Mutating an antibody Fv against a gamma-glutamylcyclotransferase AIG2-like protein

The target was a gamma-glutamylcyclotransferase AIG2-like domain-containing protein from Micromonosporaceae.

Target sequence: MPMLFSYGTLRDPAVQQATFGRLLTGQGDHLPGYAVTMLEITDPDVLAVSGQTHHPILVETGDEADSVPGAVFELTDDELVAADGYEVDDYYRVLVSLASGIRAWVYVAATP

Starting Fv, numbered sequentially along each chain: VH: EVQLVESGGGLVQPGGSLRLSCAASGFTIDDYEMHWVRQAPGKGLEWVAYINAYISYTSYADSVKGRFTISADTSKNTAYLQMNSLRAEDTAVYYCARGDVLNFGRLDYWGQGTLVTVSS VL: DIQMTQSPSSLSASVGDRVTITCRASQSIGNYLAWYQQKPGKAPKLLIYSATILQSGVPSRFSGSRSGTDFTLTISSLQPEDFATYYCQQEGQYTTRLTFGQGTKVEIK

Co-folded model of the target and the binder:
């Protein structure tokens, strides 16, 4: 079963219900060697629909003192595809090692 | 019924040490993040440290890093704050608080605090 | 670290007044902001989490809102028991360190 690490809105119950049709069971974890920065949203159509001016992106810092808190969830393969659909615009997934030692997928920003 | 009870505060000289305890009941500390937050007399709240006991992860404010150590004993359902090399500016009421692991940092239950006074 | 700037630092209001307290984050924190109430000699109490969601048992006269990095706590009709200091806090979604605003003291005339 694939594991997904979320530091963003895929942790929210409303998003989970809309995306997966169920609430996920998760546990707290951390992604070392990364930091989150906020990228300004400049597309007027996205700004008008979303109401958000910035979105989070992960940046690999190479400094193990940096860490991003989040939650890890076990998904089915179909649910992982659903998560891809939710993140499709600006994100793609990579496999990372969490502080717990769990190997999990995380969404990172597509190239700038 | 969720309860957090701090203990171990007192008067200590600069350079001294104290160990604070936070005994939890009504929940298992493995399922949450446990935090220490302090408040100097007449001042605002300052986050100090947290522990995720399940994955053995800790984080510290810069002001205490290297001097304070947060730990947990899950068999006693208790979190600890070992405070070494104490300074006058560490004088505060120290609160223990419980944080949600899915939306980390939201502190939904607090203890009543224990006073630490660092004075000659 | 993410700086949280509250305003005003203090205010006086009458019972029944609408009271607004603001908090600005130094960078985007999404909706991940909490509000706490602290009465003298007591531990803080969580009022609002995720910017807008009332904690169980909190009166409905309290509400929270967000516009970008600006967050607002509103008390729609101030009651005598609302005399307290209020703190905002970024919930640490994007960092392992938490920060509080400096506090807003609300005094009842």

All structures and binding changes below were computed predictions, not experimental observations.

Round 1. The sequence containing VL T96->P, in CDR-L3, was predicted to bind the target more tightly. Threonine had rested against target S67 and P69; proline kept only S67. VL Q93 gained a hydrogen bond to target R11, while VL Y32 lost its bond to target D12 and VH Y57 stopped packing against target S67. Proline restricts the backbone, so it may have helped by shaping the loop. This became the template.

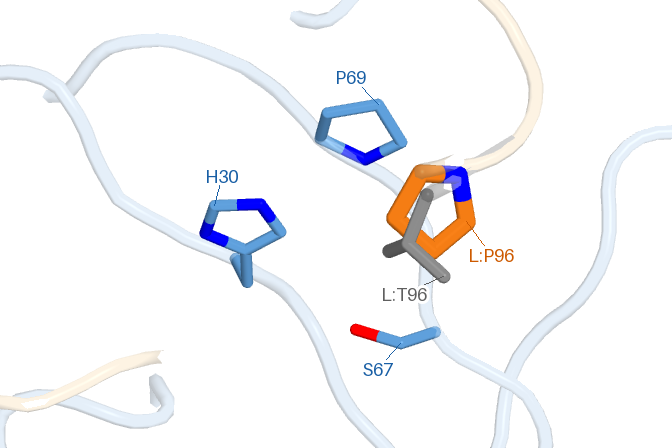
VL T96->P beside target H30, S67 and P69, with the old side chain gray, the new one orange and target residues blue. Each close-up shows one of several predicted models, with close polar atoms joined by dashes; the text goes by what most predictions agree on, which may be fewer bonds.

Round 2. In the variant with VH Y57->R (CDR-H2) and VL Y94->W (CDR-L3), the predicted interaction was greatly weakened. VH Y57 had contacted target H30 and A99 and hydrogen-bonded to S67, while VL Y94 had lain against target V36 and P56. The variant could not be placed reliably, so the cause remained unclear. The template stood.

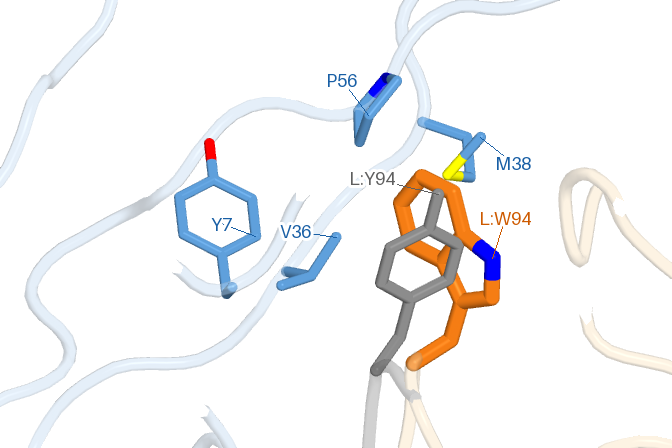
VL Y94->W near target Y7, V36, M38 and P56, with the variant overlaid on the earlier design's pose.

Round 3. The VL Y94->A variant was expected to bind far less tightly than the template and was dropped. No dependable binding position emerged. Alanine removes the whole ring, which suggested that covering the nonpolar target residues V36 and P56 helped anchor the Fv.

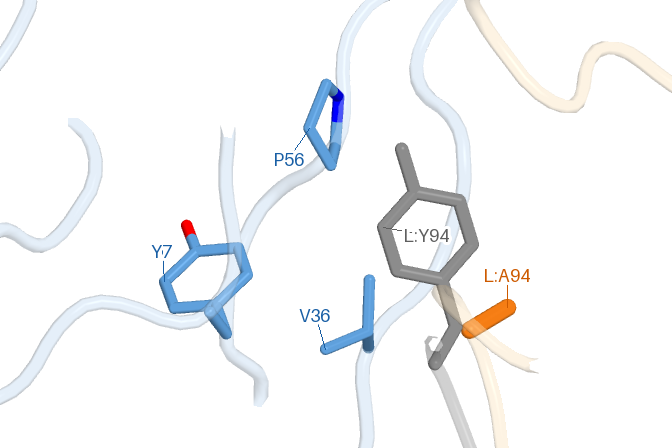
VL Y94->A with target Y7, V36 and P56.

Round 4. The sequence containing VH N103->Q (CDR-H3) and VL S28->F (CDR-L1) bound more tightly in the model. VH N103 had only grazed target R11 and D12; glutamine, one methylene longer, hydrogen-bonded to the R11 backbone. VL F28 kept serine's contact with target M38 and added H54, both suitable partners for an aromatic ring. VL R66 lost a hydrogen bond to target Q52, and VL Y94 left target P56. Either mutation could have supplied the gain, and both entered the template.

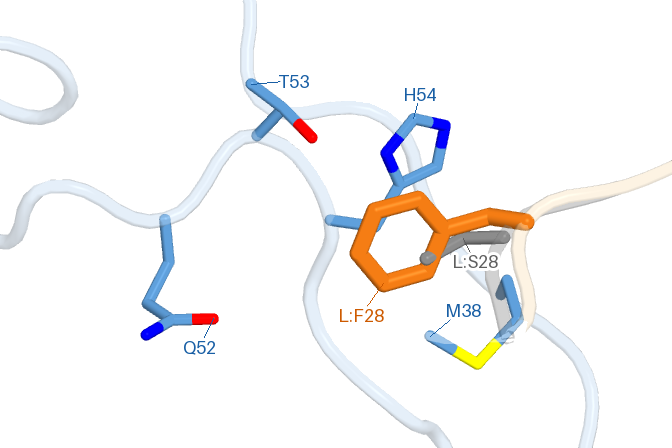
VL S28->F with target M38, Q52, T53 and H54.

Round 5. With VH Y50->W and Y57->L (CDR-H2) plus VL Y32->H (CDR-L1), the computed interaction was much weakened. Both VH tyrosines had touched target H30, with Y50 hydrogen-bonding to it and Y57 to target S67. VL Y32 had merely brushed target G8, T9 and R11. Removing the VH hydroxyls may have mattered, but the variant's placement was too uncertain to tell. The template was kept.

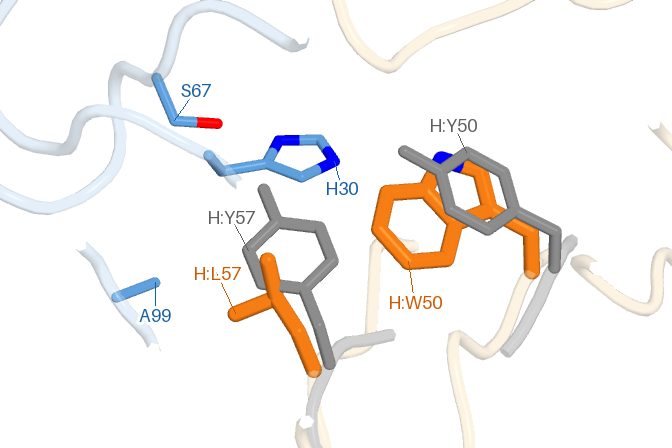
VH Y57->L and Y50->W with target H30, S67 and A99.

Round 6. The variant carrying VH Y50->P, Y54->D and I55->M, all in CDR-H2, was predicted to bind far less tightly than the template. VH P50 lost tyrosine's hold on target H30, VH D54 left target Q27 and only skimmed S100, and VH M55 gave up target D29 and S100. Hydrogen bonds from VH Y57 and Q103 also disappeared. Small packing gains elsewhere apparently could not offset the loop's lost grip on the target's Q27–H30 strand. None was retained.

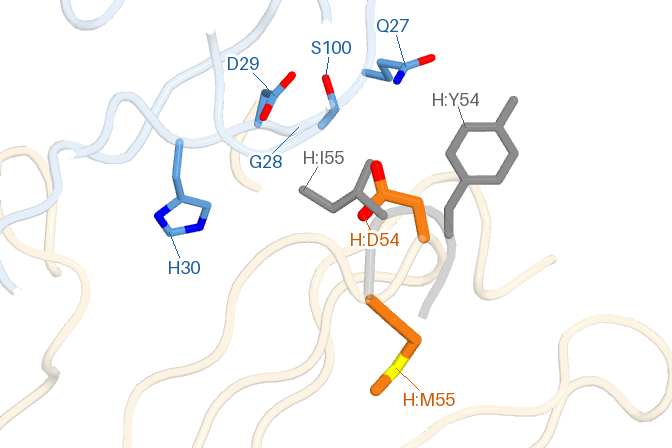
VH I55->M and Y54->D with target Q27, G28, D29, H30 and S100.

Round 7. The sequence containing VL Y94->T bound much more loosely in the prediction and was discarded. In the current template, tyrosine spanned target Y7, V36 and M38; threonine reached only V36. VL Q93 also lost its hydrogen bond to target R11, although VH F104 gained contact there. Like alanine, threonine seemed too small to cover this hydrophobic patch.

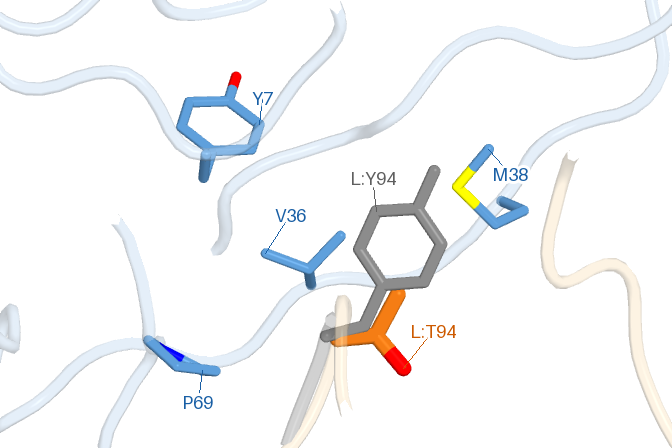
VL Y94->T with target Y7, V36, M38 and P69.

Round 8. In the variant with VH Q103->W and VL Q93->L (CDR-L3), the modelled interaction was sharply weakened. Both glutamines had hydrogen-bonded to target R11. Tryptophan instead lay against target R11, P13 and Q16, and leucine against target G8. Packing shifted elsewhere too, with VH F104 leaving target P69 and VL F28 leaving target H54. Nonpolar bulk appeared a poor substitute for hydrogen bonds at R11, though the mutations were not separated. The template stood.

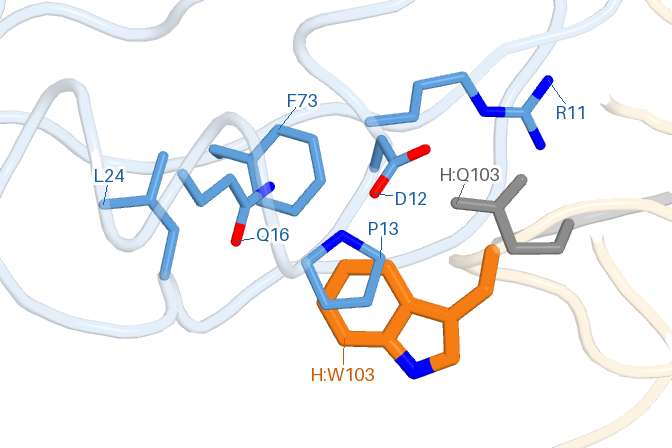
VH Q103->W with target R11, D12, P13 and Q16.

Round 9. The variant carrying VH N52->Y and Y57->F (CDR-H2) plus VH L102->I (CDR-H3) was expected to bind more tightly than the template. VH N52 had scarcely reached target G28; tyrosine lay against it and hydrogen-bonded to its backbone and to Q27. Glycine leaves the backbone exposed, which plausibly suited a flat ring. VH F57 kept target H30, left A99 and replaced the S67 hydrogen bond with packing. VH I102 kept target G26 and Q27, added A71, and bonded to R11 through its own backbone. VH Y54 and I55 gained packing, while VH Y50 left target H30 and VL P96 left target S67. All three mutations were carried forward, their individual shares unknown.

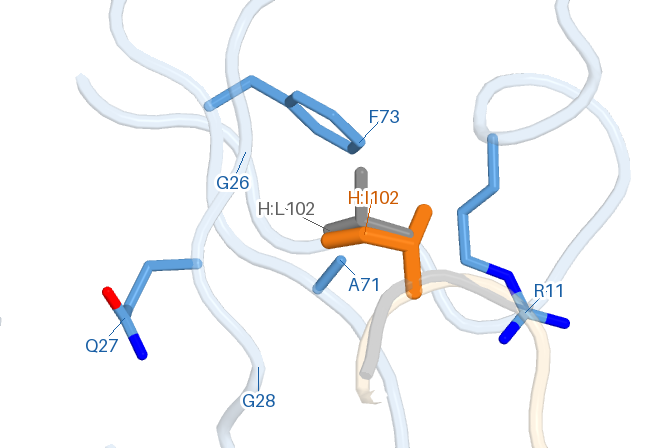
VH L102->I with target R11, G26, Q27, G28 and A71.

Round 10. The sequence containing VH Y52->E, VH I102->Y and VL Y32->S was predicted to bind far more loosely. VH E52 hydrogen-bonded to target H30 but abandoned Q27 and G28. VH Y102 bonded to the target G26 backbone and reached F73, but lost Q27 and the R11 bond. VL S32 had no stable contact. VH Y54 and I55 also lost packing, so the new bonds probably came at the expense of overall fit. The template was unchanged.

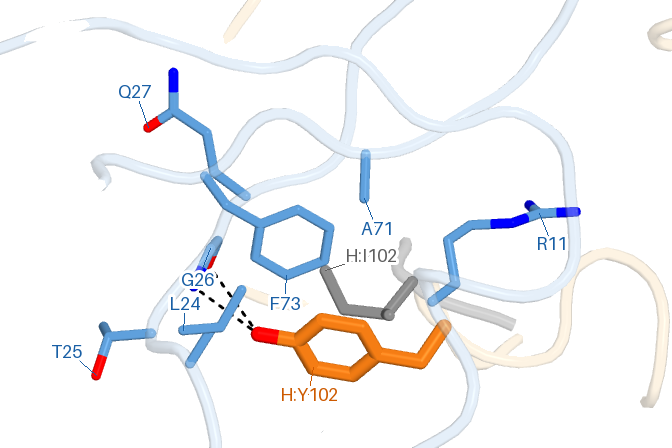
VH I102->Y with target R11, G26, Q27, A71 and F73.

Round 11. In the variant with VH D30->N (CDR-H1) and VL Y32->E, the predicted interaction was roughly preserved. VH position 30 made no lasting contact in either form. VL Y32 had lightly touched target G8, T9, R11 and D12; glutamate only brushed R11, with no evident benefit from its opposite charge. Both positions appeared peripheral, and neither mutation was kept.

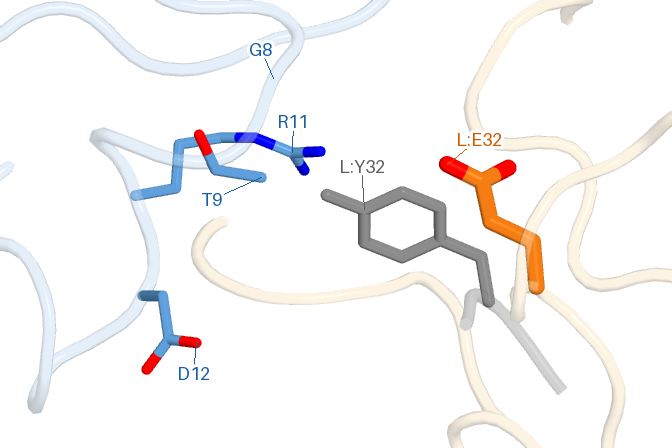
VL Y32->E with target G8, T9, R11 and D12.

Round 12. The variant carrying VH I55->N and F104->L (CDR-H3) was computed to bind about as tightly as the template. Asparagine turned isoleucine's packing against target D29 and H30 into hydrogen bonds while keeping A99 and S100. Leucine kept phenylalanine's contact with target P69 but lost G70. VH Y50 and Y52 also engaged target H30. Either both mutations were tolerated or their effects cancelled, and the template stayed.

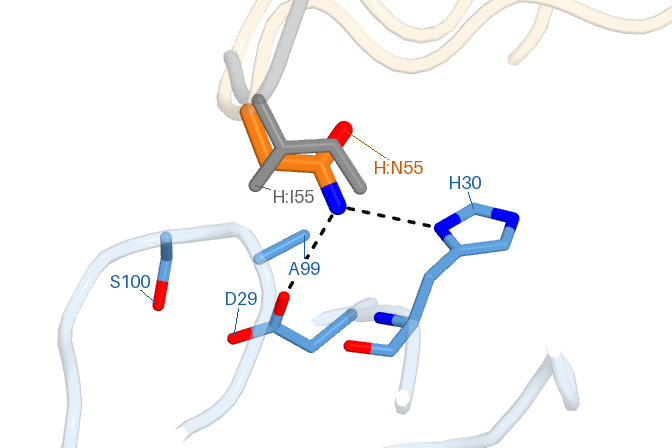
VH I55->N with target D29, H30, A99 and S100.

Round 13. The sequence containing VH F104->T, VL G92->Y (CDR-L3) and VL Y94->W bound far more loosely in the model and was set aside. VH F104 had covered target P69 and G70, VL G92 had grazed P69, and VL Y94 had covered target Y7, V36 and M38. The variant yielded no trustworthy complex. Crowding in CDR-L3 was possible, as was lost packing at target P69.

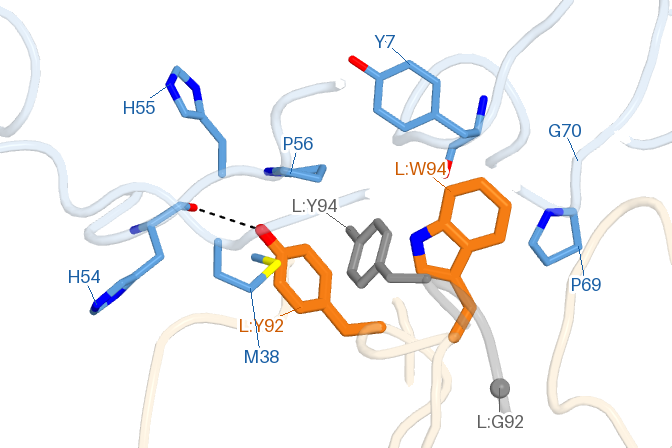
VL Y94->W and G92->Y with target Y7, M38, P56, P69 and G70.

Round 14. With VH F57->V, VH V101->L (CDR-H3) and VL Q93->Y, the predicted interaction was weakened. VH V57 kept target H30 but lost S67. VH L101 kept target G28 and bonded to R11 through its own backbone, while VL Y93 traded glutamine's R11 hydrogen bond for packing. VH Y50 regained its bond to target H30, but VH Y54 and I55 lost contacts. The losses seemingly outweighed the new bonds, and the template was kept.

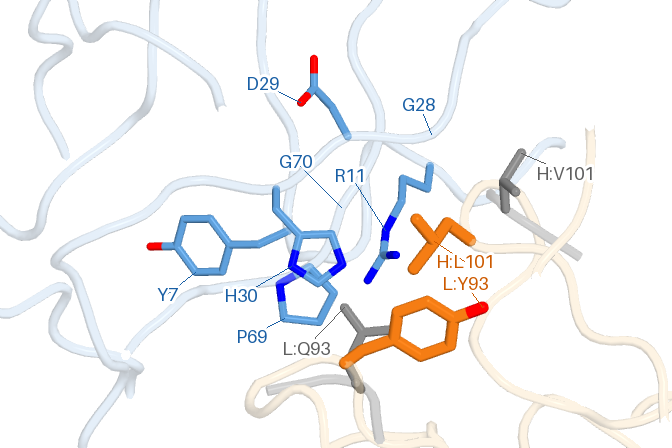
VL Q93->Y and VH V101->L with target R11, G28, D29 and H30.

The best design was the round 9 template, combining VH N52->Y, Y57->F, L102->I and N103->Q with VL S28->F and T96->P. It had a confidently modelled interface and was predicted to bind far more tightly than the starting Fv.

Final sequence: VH: EVQLVESGGGLVQPGGSLRLSCAASGFTIDDYEMHWVRQAPGKGLEWVAYIYAYISFTSYADSVKGRFTISADTSKNTAYLQMNSLRAEDTAVYYCARGDVIQFGRLDYWGQGTLVTVSS VL: DIQMTQSPSSLSASVGDRVTITCRASQFIGNYLAWYQQKPGKAPKLLIYSATILQSGVPSRFSGSRSGTDFTLTISSLQPEDFATYYCQQEGQYTPRLTFGQGTKVEIK

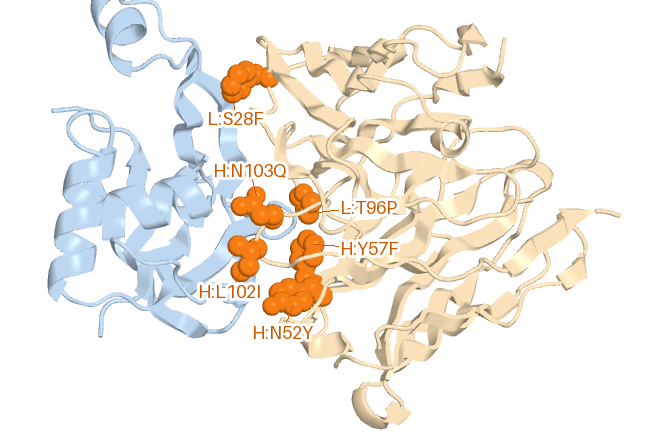
The final complex, with the target pale blue, the Fv pale orange and side chains that differ from the start as orange spheres.

The predictions most clearly favored tyrosine at VL 94, covering target Y7, V36 and M38, and a loop-constraining proline at VL 96. Other preferences rested on combined mutations and were less certain. Target R11 favored hydrogen bonds from glutamines at VH 103 and VL 93 and from the backbone of VH I102. The target's G26–H30 stretch suited aromatic rings at VH 52, 54 and 57, with branched aliphatic side chains at VH 101 and 102. VH 55 accepted isoleucine or asparagine beside target D29 and H30. Target M38 and H54 suited phenylalanine at VL 28, and target P69 suited phenylalanine or leucine at VH 104.

Above all, the predictions argued against small residues at VL 94. They also disfavored combinations that placed tryptophan there, removed the ring at VH 57, put acidic residues at VH 52 or 54, or exchanged the glutamines facing target R11 for hydrophobic bulk.